Scientist: The target is a PTS family porter, enzyme I, from Actinomycetes, possibly a single domain of it: MVVRAPFAARVLPLSGVPDPVFASGVVGPGLALEPSSQARCLTVHSPINGVVTKLKPHAAIVTSTGGASILVHLGIDTVNLRGKGFAALVDEGEIVAAGDPLIHWDLMPARAARLCVYVPLIVISGHETALLHGPDDLPARCTVLDPLFEVAALQ

The starting design is a 64-residue minibinder: QSEREREEERMLRILGILMQRMEKYRKSDDDDDDDDYYYYAMYDIYKELFLQLFERFLRFLRRQ

Predicted structure:
Amino acid sequence: MVVRAPFAARVLPLSGVPDPVFASGVVGPGLALEPSSQARCLTVHSPINGVVTKLKPHAAIVTSTGGASILVHLGIDTVNLRGKGFAALVDEGEIVAAGDPLIHWDLMPARAARLCVYVPLIVISGHETALLHGPDDLPARCTVLDPLFEVAALQ
Amino acid sequence: QSEREREEERMLRILGILMQRMEKYRKSDDDDDDDDYYYYAMYDIYKELFLQLFERFLRFLRRQ
């Protein structure tokens, strides 16, 4: 399963995220995305084909027909914004294709609160998961629908 | 300390952090303000992460 960029960003390893839940890689493999420092707002697009199984102001989980789920988590501690800057563009339970818009994000509330705007993009699964191509093979920047990594399931 | 023991410790540490965060974001008894929805929203995300990691941890423990 190919996981595609949800928005234009700088690509970073998960270890650069200032939250051990994401940075440790223990929850799942993936990478982090940094919006441009010049971006005021952006549209977050689905990274895969699937169903939106969780949708919160600051986060989405999209689950493929194969059962693998991708978490897109908008910023760190952004739950503290109480929804400010986030507008859902789809409903929970909706079938989406890669590139379909999920959330409109006005980054200015997060920046004004001095919160980290890094976006973990993580495979979550009850099974061991490996990436076929790691972040080391990626360009430093991406835009919407650029392939970022491919998910393989190990037993 | 073996690599298997180190991996177990990392999973337990993250499971512990997730449990602590779920407790922090549990819905308040005070229902006179809309903030409870946003706290519950974060609880729901951490709960999903916890359930998936815990399932993987159980599989890890059964592996010989």

Where do they meet?

Colleague: The binder's two helices cover a hydrophobic patch that includes the target's Val21, Val26, Val27, Ile61, Val79 and Ile124, bordered by its charged Asp19, Lys56, Arg82 and Glu128. All structures and outcomes here are computed, and none is measured.

Scientist: The first mutant gives the binder glycine in place of Arg21 and lysine in place of Tyr38. What happens?

Colleague: Predicted binding is sharply reduced, and the binder cannot be placed reliably. Arg21 had a salt bridge to target Asp19, and Tyr38 lay against target Pro57, Arg82 and Gly83. Glycine cannot form that bridge, and lysine may repel Arg82. The starting design remains the current lead.

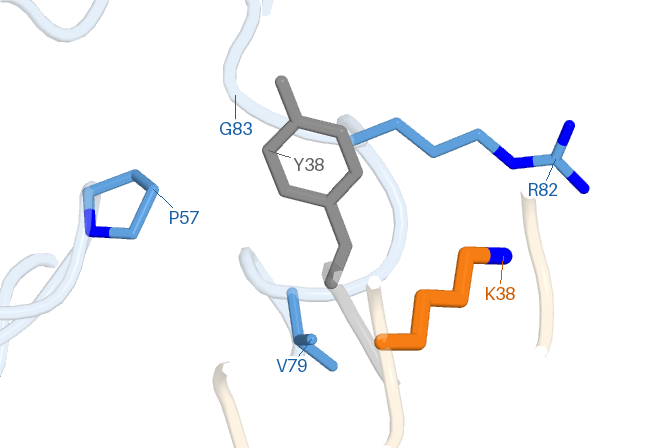
Lysine in place of Tyr38, overlaid on the earlier pose near target Pro57, Val79, Arg82 and Gly83, with the old side chain gray, the new one orange and target residues blue. Each close-up shows one of several predicted models, with close polar atoms joined by dashes; the text counts only contacts that most of the models share.

Scientist: What about lysine in place of Ser28 and asparagine in place of Gln52?

Colleague: Predicted binding is improved, and both carry forward. Asn52 keeps glutamine's contact with target Ser125 and its hydrogen bond to the Gly126 backbone, and also touches Ile124. The shorter amide may fit more snugly. Binder position 28 stays off the target, though the two effects are not separated.

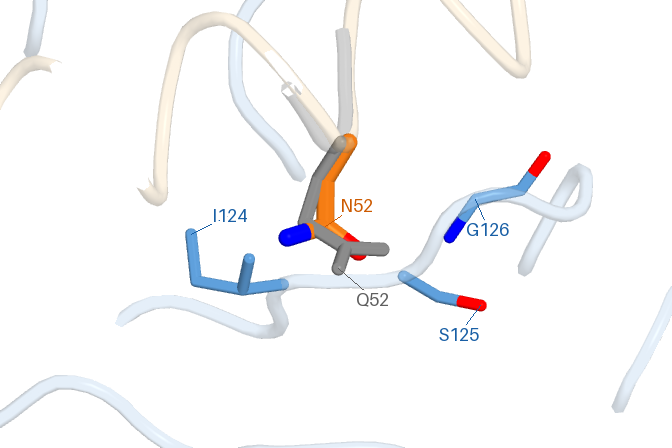
Asparagine in place of Gln52, with target Ile124, Ser125 and Gly126.

Scientist: And methionine in place of Leu18, with glutamate in place of Ala41?

Colleague: That pair greatly reduces predicted binding. Methionine touches target Val21, as leucine did. Ala41 sat against target Lys56, but glutamate only grazes it and forms no salt bridge, while binder Tyr38 loses target Pro57. Position 41 may lack room for a longer side chain.

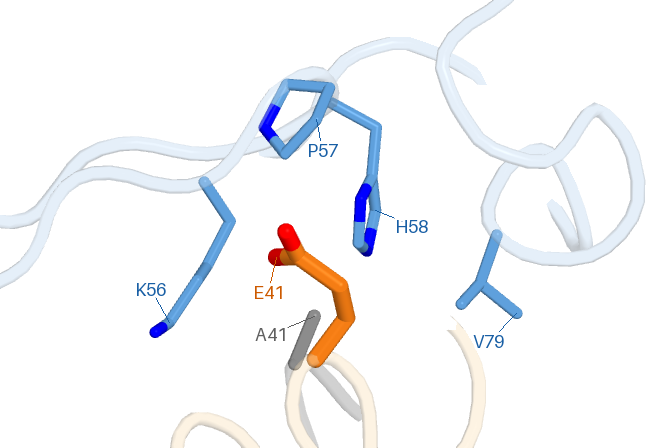
Glutamate in place of Ala41, with target Lys56, Pro57, His58 and Val79.

Scientist: Suppose the current lead gets tryptophan in place of Arg21 and leucine in place of Tyr37.

Colleague: Predicted binding is much reduced. Tryptophan lies against target Asp19, Pro20 and Val21 but has no charge to pair with the aspartate. Leucine gives up Tyr37's contact with target Pro57. Either loss could be responsible.

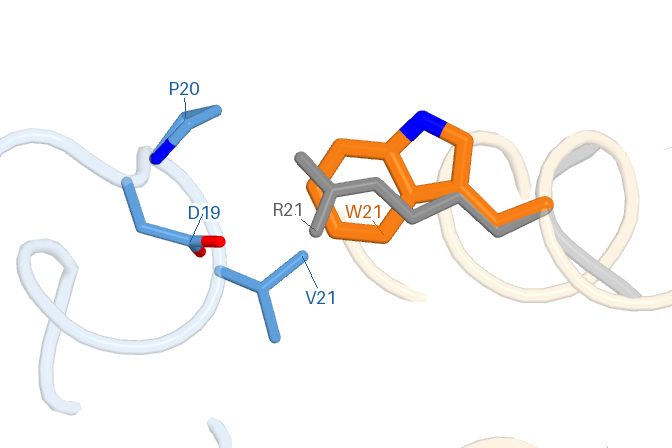
Tryptophan in place of Arg21, with target Asp19, Pro20 and Val21.

Scientist: How about proline in place of Asp33, asparagine in place of Tyr40 and phenylalanine in place of Met42?

Colleague: These improve predicted binding, and this mutant becomes the current lead. Phe42 keeps methionine's contacts with target His58 and Val79 and adds Thr78, while binder Tyr25 and Tyr39 now reach Val79 too. A rigid ring may organize this hydrophobic cluster better. Pro33 and Asn40 stay off the target but could contribute indirectly.

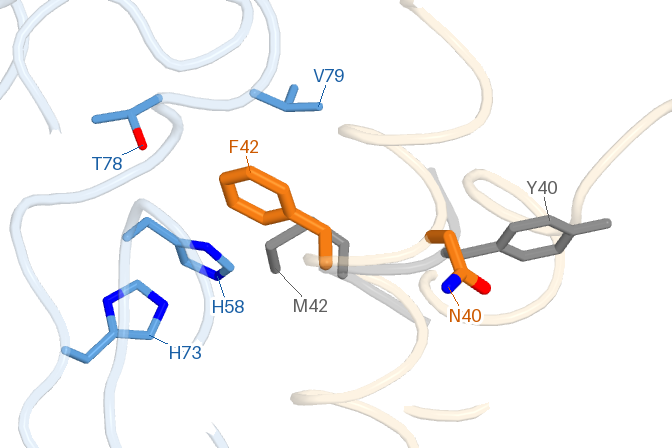
Phenylalanine in place of Met42 and asparagine in place of Tyr40, with target His58, His73, Thr78 and Val79.

Scientist: What do glutamate in place of Gln20, serine in place of Asp32 and tyrosine in place of Phe50 do?

Colleague: They leave predicted binding essentially unchanged, so the current lead stands. Asp32 only brushed target Arg82, and serine drops that contact. The other two positions lie outside the interface.

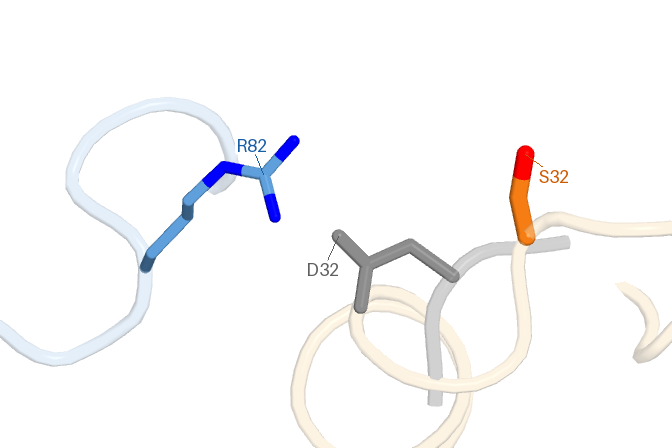
Serine in place of Asp32, with target Arg82.

Scientist: And arginine in place of Glu8, plus glutamate in place of Lys28?

Colleague: Predicted binding is about the same. Neither position engages the target, which may be why both charges can be reversed. That also hints that Asn52, more than Lys28, accounts for their joint gain.

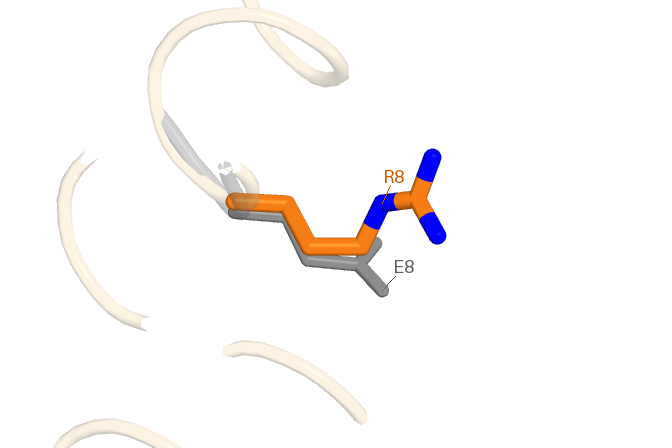
Arginine in place of Glu8, with no target residue near enough to show.

Scientist: What if arginine in place of Glu8 comes with lysine in place of Arg26 and arginine in place of Lys27?

Colleague: Predicted binding is effectively unchanged. All three are off the interface, and the two loop mutations conserve charge. Binder Arg56 loses its contact with target Glu128 at no evident cost.

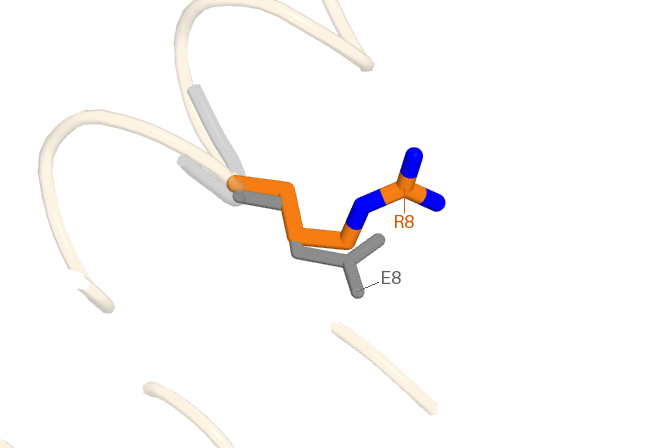
Arginine in place of Glu8, shown without target residues because none is close.

Scientist: Take alanine in place of Met22, glutamate in place of Asp31 and glutamate in place of Leu51.

Colleague: Here predicted binding is reduced. The contacts do not explain it, since none of these positions consistently touches the target. Losing two hydrophobic side chains might weaken the binder's own fold, but that is conjecture.

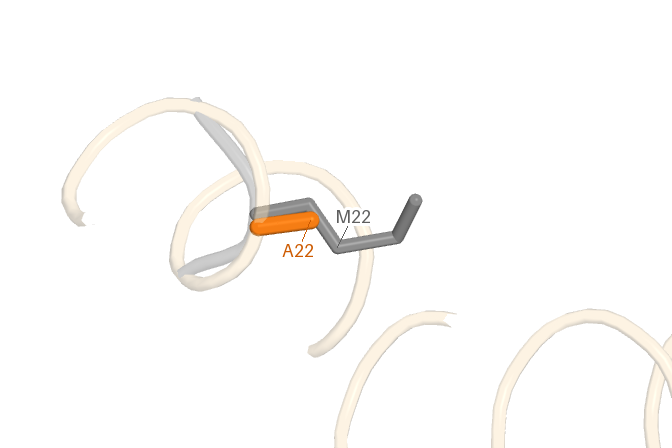
Alanine in place of Met22, with no target residue nearby.

Scientist: And just arginine in place of Glu8 with lysine in place of Arg26?

Colleague: No real change in predicted binding follows. Neither residue reaches the target. Binder Glu7 comes near the like-charged target Glu128, apparently without penalty.

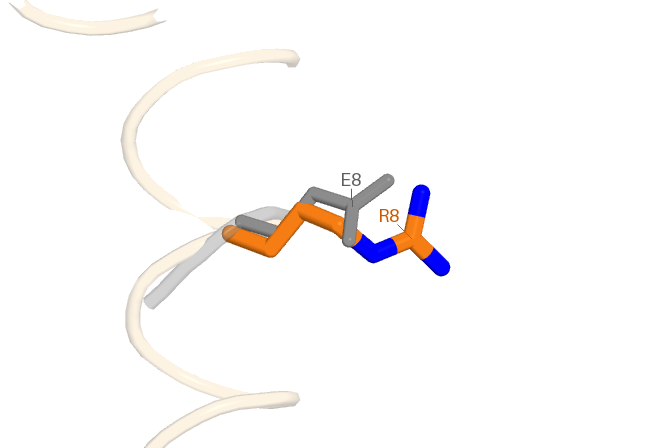
Arginine in place of Glu8, too far from the target for its residues to appear.

Scientist: What about asparagine in place of Tyr25, tyrosine in place of Asn52 and histidine in place of Glu55?

Colleague: Predicted binding is reduced. Tyr52 hydrogen-bonds to the backbone of target Val27 and Ser125 instead of Gly126. Asn25 and His55 keep only faint contact with target Val79 and Gly126, respectively, and binder Tyr38 loses target Pro57 and Gly83. The bulky ring may gain local contacts while shifting the helix.

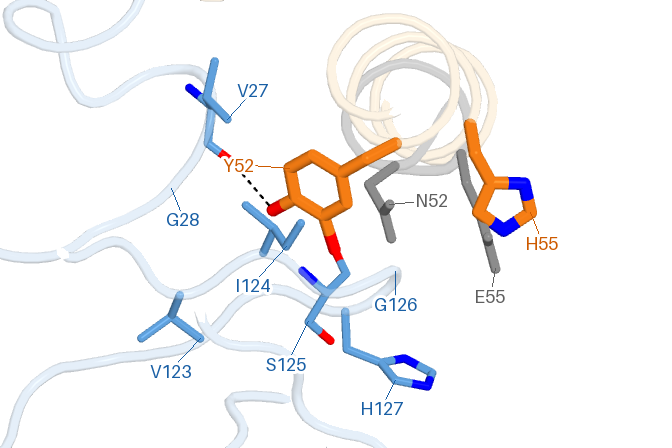
Tyrosine in place of Asn52 and histidine in place of Glu55, with target Val27 and the stretch from Val123 to His127.

Scientist: How does the current lead take valine in place of Ile14, methionine in place of Ala41 and valine in place of Ile45?

Colleague: There is a large reduction in predicted binding. Val14 trades target Ser24 for Val21, and Val45 loses target Ala59 and Ile61. Met41 meets target Lys56 and Pro57, but binder Tyr38 loses Pro57, Gly83 and its hydrogen bond to the Arg82 backbone. As with glutamate, a longer residue at 41 may displace that tyrosine.

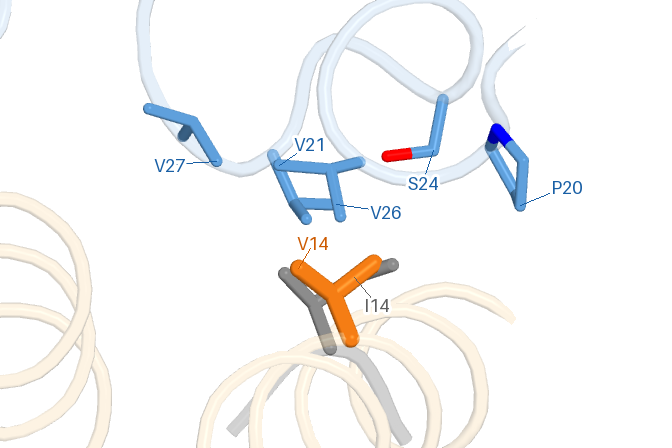
Valine in place of Ile14, with target Pro20, Val21, Ser24, Val26 and Val27.

Scientist: Consider tryptophan in place of Asp35, glutamine in place of Tyr38 and tyrosine in place of Phe42.

Colleague: The combination reduces predicted binding. Trp35 loses the salt bridge to target Arg82, which Gln38 scarcely reaches. Tyr42 hydrogen-bonds to the target's Val79 backbone but leaves His58 and Thr78. Binder Asp34 and Tyr37 take up contacts with Arg82, seemingly too little to compensate.

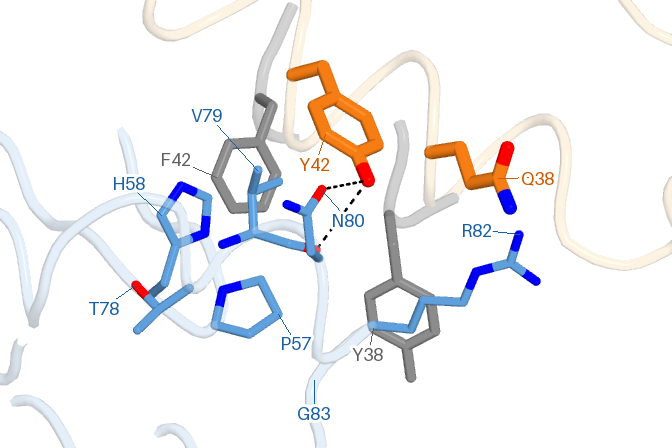
Tyrosine in place of Phe42 and glutamine in place of Tyr38, with target Pro57, His58, Thr78, Val79 and Arg82.

Scientist: And glutamine in place of Asp44, valine in place of Ile45 and methionine in place of Glu55?

Colleague: Predicted binding stays roughly unchanged. Gln44 touches target Lys56 without aspartate's salt bridge, Val45 makes only light contacts, and Met55 still rests on target Gly126. Since valine is tolerated here, the earlier loss with Val45 more likely involves Val14 or Met41.

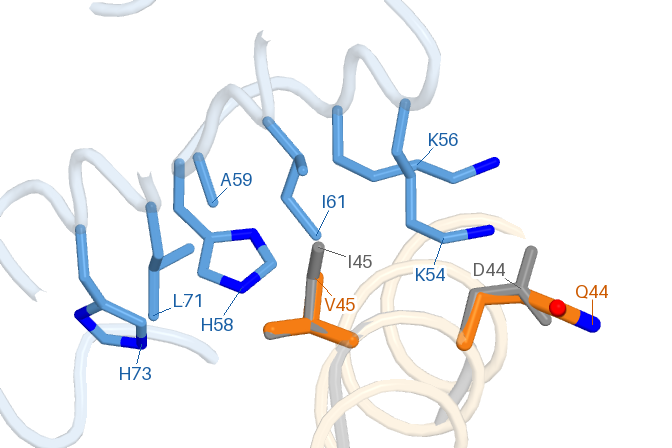
Valine in place of Ile45 and glutamine in place of Asp44, with target Lys54, Lys56, Ala59 and Ile61.

Scientist: What comes of valine in place of Arg21, arginine in place of Asp35 and leucine in place of Asn52?

Colleague: A steep reduction in predicted binding, with no dependable placement of the binder. Valine cannot pair with target Asp19, arginine would put a like charge by target Arg82, and leucine has no polar group for the target's Gly126 backbone. Any of these could contribute.

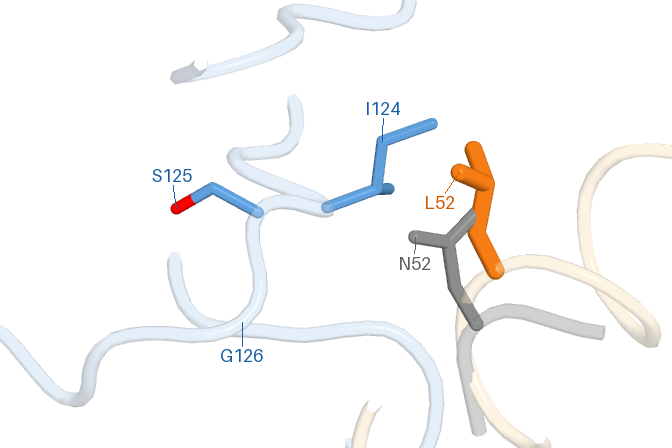
Leucine in place of Asn52, with target Ile124, Ser125 and Gly126.

Scientist: And lysine in place of Asp35, glutamine in place of Asn52 and tryptophan in place of Glu55?

Colleague: Predicted binding is strongly reduced. Lys35 loses target Arg82, and Trp55 loses target Gly126. Gln52 touches target Ile124 and Ser125 but lacks the hydrogen bond it made in the starting design. Because glutamine is the original residue, I suspect the other two more, especially the charge reversal.

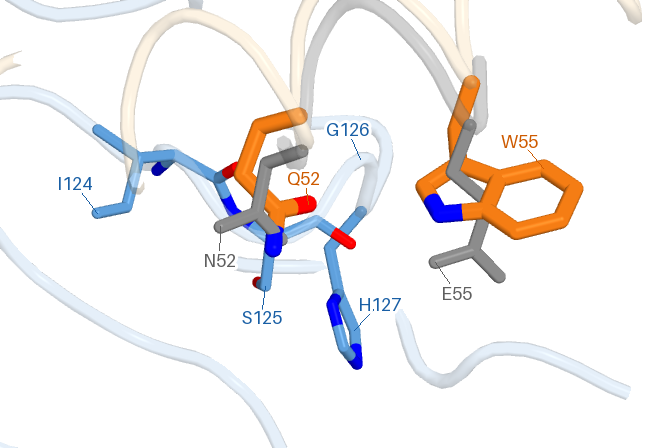
Glutamine in place of Asn52 and tryptophan in place of Glu55, with target Ile124 through His127.

Scientist: What about lysine in place of Arg26 and serine in place of Arg63?

Colleague: Predicted binding is practically unchanged. Position 26 remains off the target, and Arg63 only skimmed target Glu128 and Gln155, so serine seems to give up little.

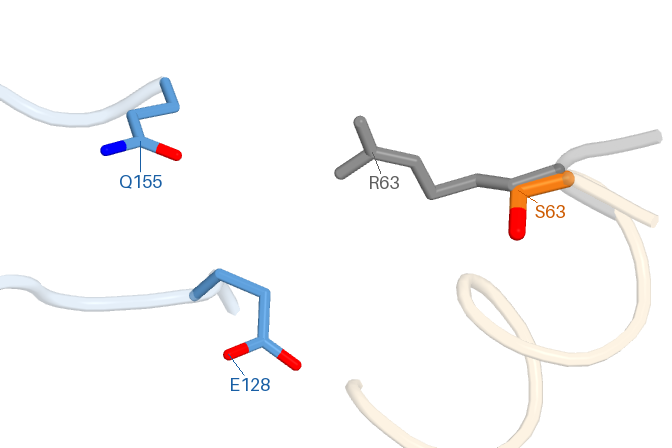
Serine in place of Arg63, with target Glu128 and Gln155.

Scientist: Which design comes out best overall?

Colleague: The current lead, carrying Lys28, Pro33, Asn40, Phe42 and Asn52. It has a confidently modelled interface and improved predicted binding over the start: QSEREREEERMLRILGILMQRMEKYRKKDDDDPDDDYYYNAFYDIYKELFLNLFERFLRFLRRQ

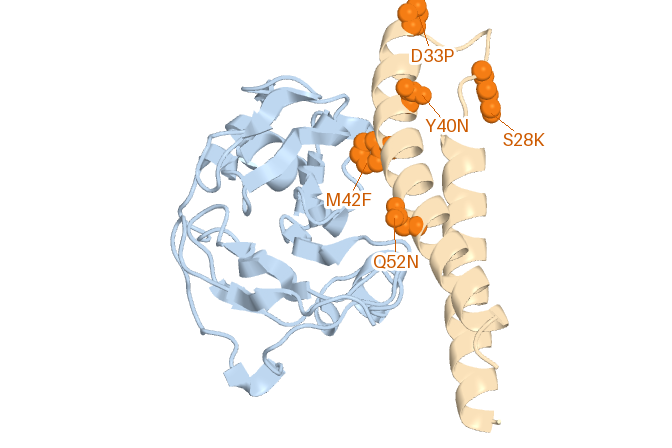
The final complex, with the target pale blue, the binder pale orange and side chains that differ from the start as orange spheres.

Scientist: So what does this target want from a binder?

Colleague: The predictions favor a hydrophobic center flanked by matched charges. On the binder, that means a nonpolar ring at 42 against target His58, Thr78 and Val79, tyrosine at 38 by target Pro57 and Arg82, and a small residue at 41. They favor arginine at 21 for target Asp19, aspartate at 35 for target Arg82, and a short amide at 52 for the target's Gly126 backbone.

Binder Ile14, Leu18, Leu49 and Leu53 cover the target's Val21, Val26 and Val27, while binder Arg56 and Arg59 hydrogen-bond to its backbone, though most of these are never varied. Binder positions 8, 26, 28, 44 and 63 look tolerant.

The predictions argue against removing the charge at 21, a positive charge at 35, replacing the ring at 38, bulk at 41 or 52, and possibly stripping hydrophobic residues from 22 and 51. Every mutant combines mutations, so each of these preferences is an inference.